# Side-chain choices in a minibinder for a bacterial YhcG N-terminal domain-containing protein

Target sequence: MNEMSSLSNMQFFEKVAALLNQARNHIARSVNATMTKTYFEIGRMIVEEEQPGEERAAYGKELLADLSKRLTSEFGKGFSATNLRQMRTFFWPLKNSRQCLLNW

Starting minibinder: MTKEEKMKALEEDFAKVMKEIGDDPDMTMQEAIDKIAEVFQKHEDVFDDLDELADVFGALMKKNSPYWNARQ

Backbone model:
Amino acid sequence: MNEMSSLSNMQFFEKVAALLNQARNHIARSVNATMTKTYFEIGRMIVEEEQPGEERAAYGKELLADLSKRLTSEFGKGFSATNLRQMRTFFWPLKNSRQCLLNW
Amino acid sequence: MTKEEKMKALEEDFAKVMKEIGDDPDMTMQEAIDKIAEVFQKHEDVFDDLDELADVFGALMKKNSPYWNARQ
């Protein structure tokens, strides 16, 4: 009697645990995909924020350093200047032509 | 699988997808981004935290940049 009740309770636990694990796995997959798309969007936003013309390089360097400092303070280590520069590099050839952002 | 094995599988899958992106003249940027996101979605249990995800994403994009740059 107690052994059969314990076995039934274990089977119910296993069903509930499987459901929770499925939910946790779904969340993890969603986070990875969402953050990847966000990194691309950050890169686009950086290129669009950089000003064209002769002042471009100085402004861009200060922009990334300031952005990295503020993002690191708010969100943690994943936003080093190196990582932000990589995100920007995906769009760097297009920074002087807004039409290129539509074509890729 | 060990973490090293999981990371290698991710790197191999990422490289295959990047080659597909570079080889397809009709693919839009949004479609390419979606395919890259799918690689990281498929390999959900590789990363210990989001800091690692960001670092690995950057490294893999840099390593495969010729395929990405071929589209520009």

All structures and binding effects described here are predicted rather than measured.

## Helix 3 and the target's aromatic patch

The first step changes Met61 to Arg and Lys62 to Arg in binder helix 3. Met61 rests on target Phe40 and Phe90, while Lys62 only grazes target Gln86. Computed binding goes down sharply, and no reliable complex emerges. Placing a charge against two aromatic rings is a likely cost, though the substitutions are not tested separately.

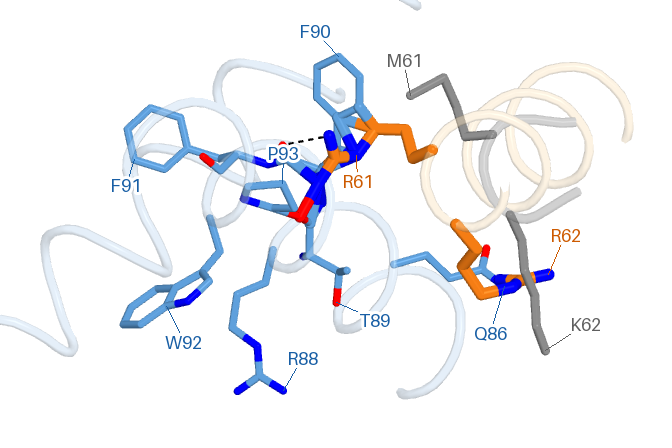
Met61 to Arg and Lys62 to Arg near target Gln86 and Phe90, with old side chains gray, new ones orange and target residues blue. The close-ups each come from a single predicted structure, whose polar contacts are dashed; the text goes by what most predictions agree on, which may be fewer bonds.

The starting design remains the template, meaning the best design so far. Next come Gln41 to Leu, at a helix 2 contact with target Arg29 and Ala33, and Met61 to Trp, on the aromatic patch. Predicted affinity falls steeply, with no convincing placement for the binder. Tryptophan may be too bulky, or leucine may suit the polar surroundings of target Arg29 poorly.

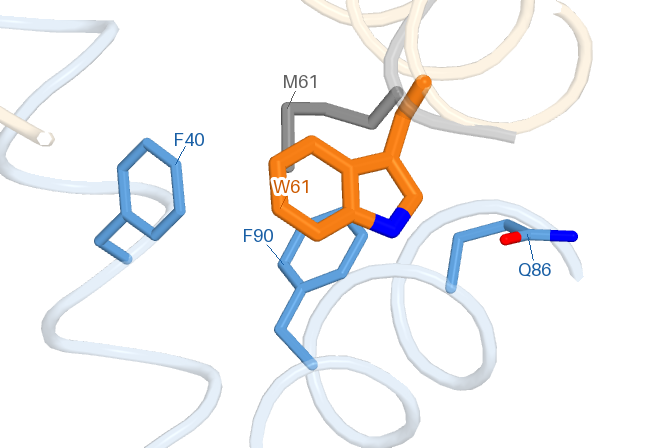
Met61 to Trp, laid onto the template's pose beside target Phe40, Gln86 and Phe90.

Phe57 to Leu trims a helix 3 residue that touches target Thr36, Tyr39, Phe40 and Phe90. Computed binding goes up, and this variant becomes the template. Leucine keeps the aromatic partners, and binder Leu50 picks up target Met35. A smaller hydrophobic group may let the helix settle more comfortably in this background.

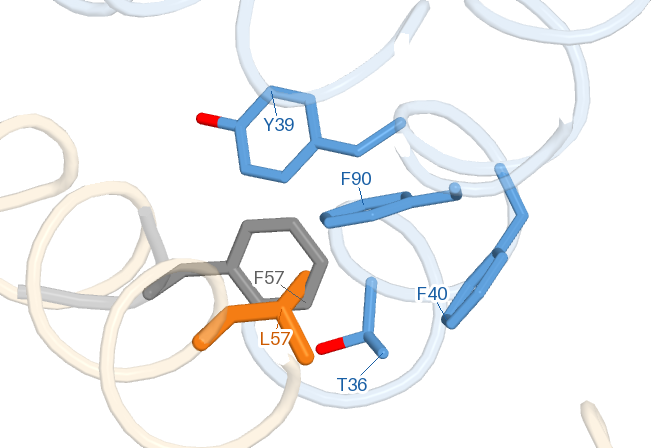
Phe57 to Leu among target Thr36, Tyr39, Phe40 and Phe90.

## Helix 2, its loop and the adjoining surface

Ala37 to Arg alters a helix 2 position lying against target Ala33, Thr36 and Lys37. Predicted affinity falls a long way, leaving no dependable binding mode. The space probably fits only a small side chain, and arginine also brings positive charge up to the target's lysine.

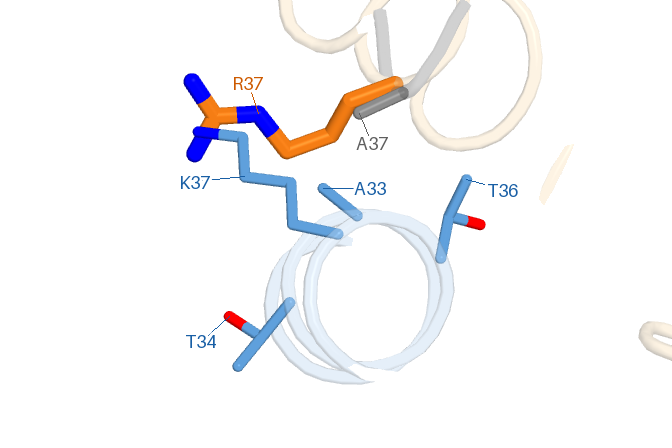
Ala37 to Arg, laid onto the template's pose by target Ala33, Thr36 and Lys37.

In the loop after helix 2, Glu44 to Leu replaces a residue that forms a salt bridge with target Arg29. Computed binding drops heavily, and the binder's position becomes uncertain. Leucine cannot pair with that charge, which suggests the bridge is an important anchor.

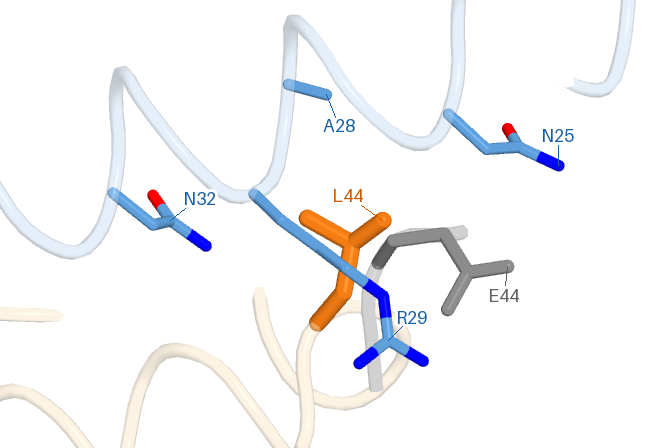
Glu44 to Leu near target Asn25, Ala28 and Arg29.

The next step pairs binder Phe40 to Leu with Asp51 to Ile. The phenylalanine, on helix 2, brushes target Asn32 and Thr36; the aspartate, on helix 3, contacts target Lys77 and hydrogen-bonds to the backbone of Gly78. Predicted affinity falls markedly. Leu40 meets target Thr36 and Ile51 stays against Lys77, but the hydrogen bond is gone. Losing either that bond or the ring could be responsible.

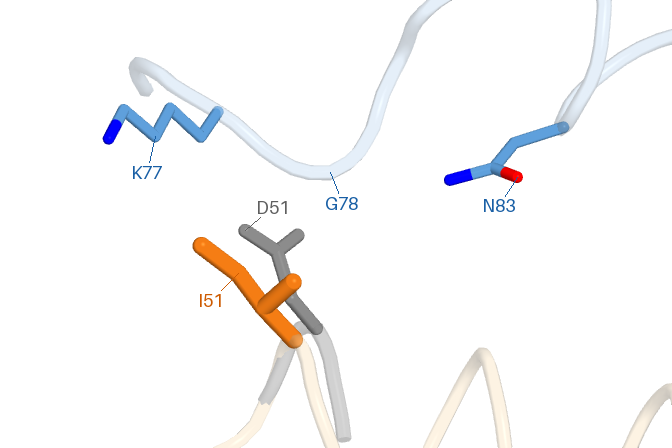
Asp51 to Ile beside target Lys77, Gly78 and Asn83.

## The hydrophobic center and its border

Leu57 to Arg changes the binder residue nestled among target Tyr39, Phe40 and Phe90. Computed binding goes down. Of those partners, arginine retains only Tyr39, consistent with a site that prefers a nonpolar side chain.

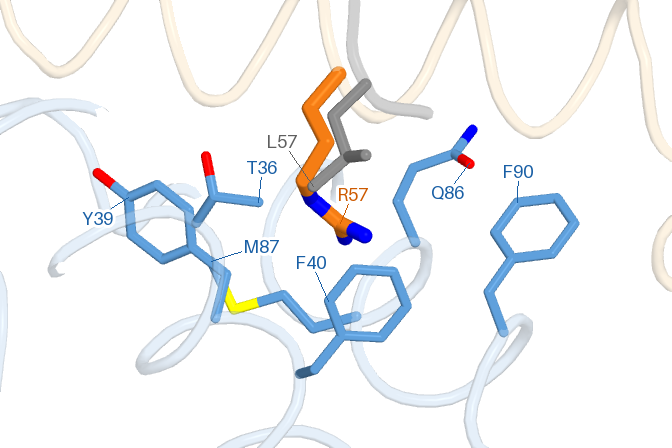
Leu57 to Arg with target Tyr39, Phe40 and Phe90.

Gln41 to Glu and Gly58 to Phe arrive together. Binder Gln41 lies on target Arg29 and Ala33, while Gly58, in helix 3, scarcely reaches target Gln86 and Phe90. Predicted affinity rises, and both substitutions enter the template. Phe58 spreads across target Asn83, Gln86, Met87 and Phe90, Glu41 keeps the same neighbors, and binder Asp51 gains a salt bridge to target Lys77. Filling empty space and placing an acid near an arginine could both help, but their shares cannot be separated.

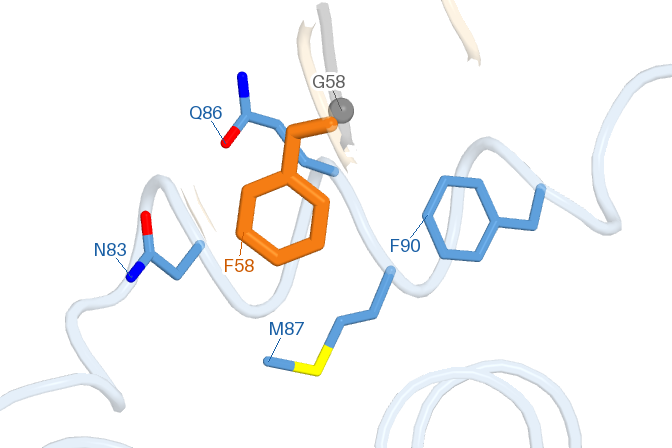
Gly58 to Phe against target Asn83, Gln86, Met87 and Phe90.

On helix 2, Asp34 to Gln replaces the salt-bridge partner of target Lys37, and Ile36 to His changes a contact with target Phe40. The result is a large fall in computed binding. Gln34 hydrogen-bonds to the lysine and His36 still meets the ring, but the binder shifts, and its Trp68 loses both target Phe40 and a hydrogen bond to the Phe90 backbone. Lost charge pairing and added polarity in the core are both plausible causes.

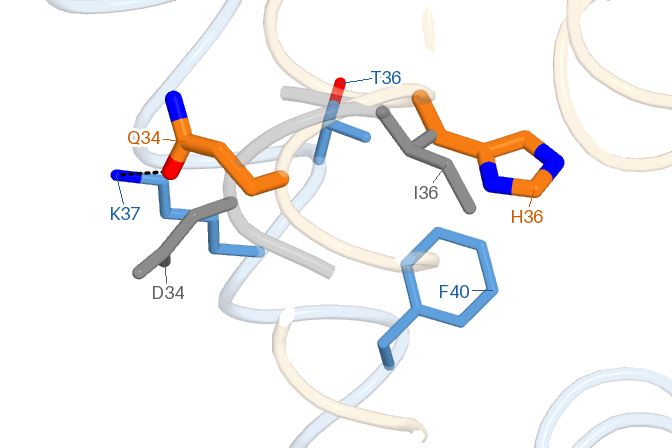
Ile36 to His and Asp34 to Gln near target Thr36, Lys37 and Phe40.

Leu50 to Asp affects the start of helix 3, where leucine leans on target Val31 and Met35. Predicted affinity falls. Aspartate leaves both and merely skims target Tyr39, probably because a short, charged group is a poor match for that greasy surface.

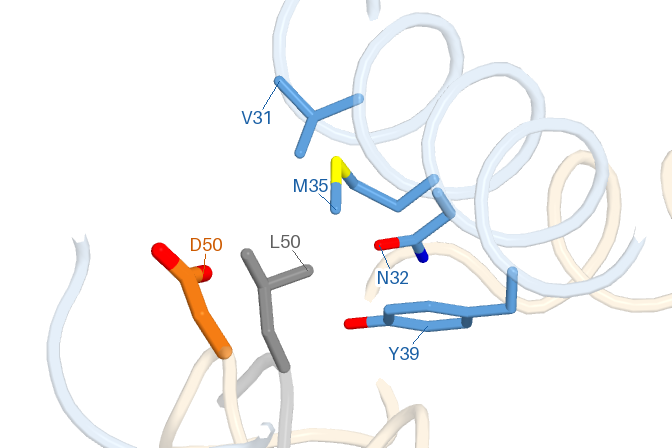
Leu50 to Asp with target Val31, Met35 and Tyr39.

Another step combines binder Phe40 to Lys with Leu50 to Phe. In the template, the backbone at position 40 hydrogen-bonds to target Asn32, and Leu50 covers target Val31 and Met35. Computed binding goes far down. Without a trustworthy model of the complex, it is unclear whether the new charge or the larger ring is responsible.

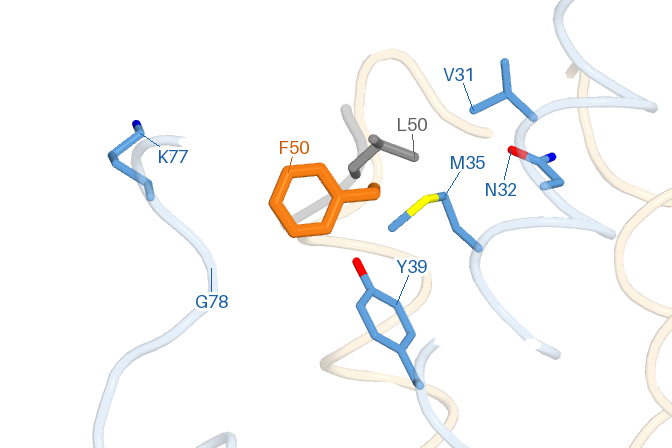
Leu50 to Phe, laid onto the template's pose near target Val31, Met35 and Tyr39.

## Around the target's C-terminal segment

Met29 to Phe and Phe40 to Tyr both sit in binder helix 2. Met29 touches target Phe91, Leu94 and Trp104, and position 40 has its backbone bond to target Asn32. Predicted affinity is essentially unchanged, so the template stays. Phe29 keeps target Leu94 and Trp104, while Tyr40 preserves the bond and also rests against Asn32. Large, mostly nonpolar replacements seem tolerated, although opposing effects could be canceling.

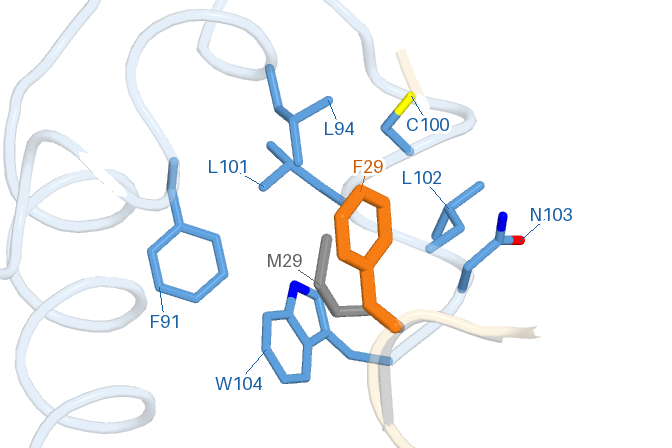
Met29 to Phe beside target Phe91, Leu94 and Trp104.

Gln72 to Lys changes the binder's C-terminal residue, which contacts target Leu94. Computed binding goes down. Lysine lies against target Trp92 and Pro93 instead, an exchange that does not clearly explain the loss.

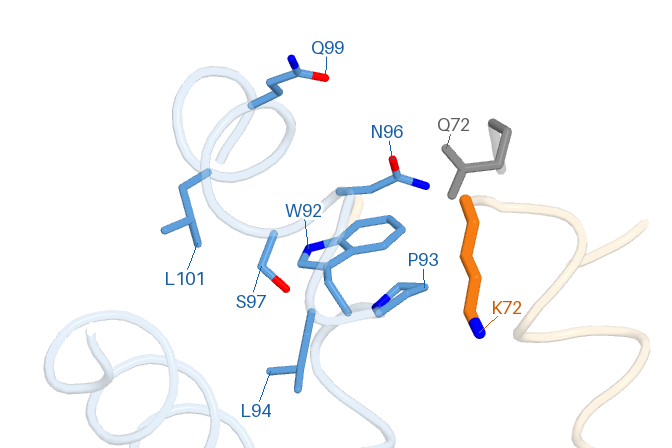
Gln72 to Lys near target Trp92, Pro93 and Leu94.

## Packing around target Phe40 and Phe90

Phe58 to Leu is coupled with Met61 to Arg. Binder Phe58 covers target Asn83, Gln86, Met87 and Phe90, and Met61 bridges target Phe40 and Phe90. Predicted affinity falls sharply. Leu58 no longer reaches target Phe90, and Arg61 loses target Phe40. Poorer coverage of the aromatic patch is the likely reason, with either substitution possibly contributing.

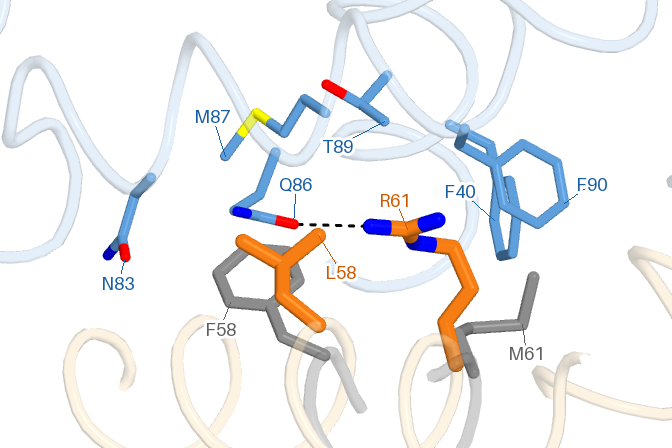
Phe58 to Leu and Met61 to Arg with target Phe40, Met87 and Phe90.

Met29 to Val and Ile33 to Thr shorten two helix 2 residues. The first touches target Phe91, Leu94 and Trp104, the second target Lys37 and Phe40. Computed binding goes down by a wide margin. Val29 makes no lasting contact, whereas Thr33 keeps its neighbors. Valine seems to lack the reach of methionine or phenylalanine, and threonine's polarity may add to the cost.

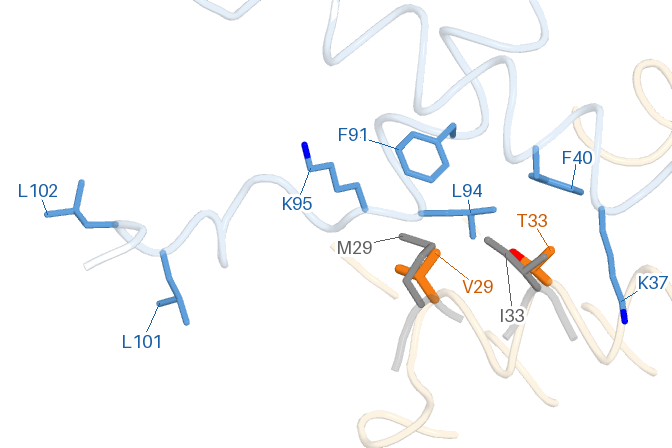
Met29 to Val and Ile33 to Thr near target Lys37, Phe40, Phe91 and Leu94.

Asp23 to Asn comes with Leu57 to Phe. Binder Asp23, in helix 1, has no persistent target partner, while Leu57 now touches target Thr36, Tyr39, Phe40 and Phe90. Predicted affinity rises, and the template takes both. Asn23 stays off the interface and Phe57 keeps the same partners. Elsewhere, binder Phe40 and Phe47 settle onto target Asn32, and binder Leu53 takes over target Met35 from Leu50, which also leaves Val31. Since leucine did better at 57 earlier, either the preference has changed with Phe58 next door or Asn23 helps indirectly.

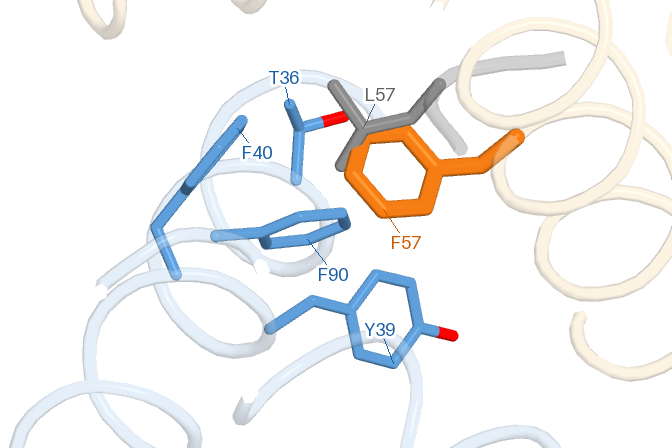
Leu57 to Phe among target Thr36, Tyr39, Phe40 and Phe90.

Ile36 to Thr and Arg71 to Lys alter a helix 2 contact with target Phe40 and a helix 3 contact with target Trp104, respectively. Computed binding holds about level, and neither is kept. Thr36 still meets its partner, but Lys71 disengages. New contacts from binder Ile33 and Gln72 to target Phe91 may offset the losses.

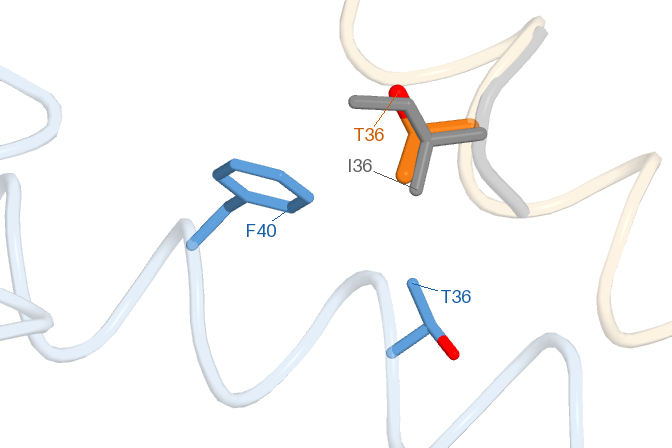
Ile36 to Thr beside target Thr36 and Phe40.

## The whole interface

The best design overall carries Asp23 to Asn, Gln41 to Glu and Gly58 to Phe, with position 57 back at phenylalanine. Its predicted binding is far better than that of the starting design, and its interface is modelled with confidence.

Final sequence: MTKEEKMKALEEDFAKVMKEIGNDPDMTMQEAIDKIAEVFEKHEDVFDDLDELADVFFALMKKNSPYWNARQ

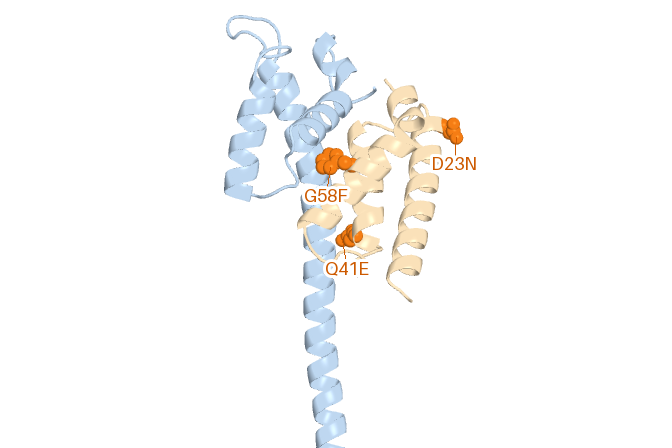
The final complex, with the target pale blue, the binder pale orange and side chains that differ from the start as orange spheres.

The predictions favor a binder that covers target Tyr39, Phe40 and Phe90 with hydrophobic side chains: leucine or phenylalanine at 57, depending on context, phenylalanine at 58 and methionine at 61, supported by Ile33, Ile36 and Trp68. Binder position 29 appears to need a long nonpolar group to reach target Trp104, position 37 does better with alanine than arginine, and position 50 prefers leucine to aspartate.

Around that core, the models favor acids facing the target's basic residues: binder Glu44 and Glu41 by target Arg29, and binder Asp51 by target Lys77. Asp34, near target Lys37, also seems worth keeping, though only Glu44 among these acids is tested alone. The changes to avoid are those that put charge on the aromatic patch, crowd position 37, remove the acidic anchors or shorten positions 29 and 58, bearing in mind that much of this evidence comes from paired substitutions.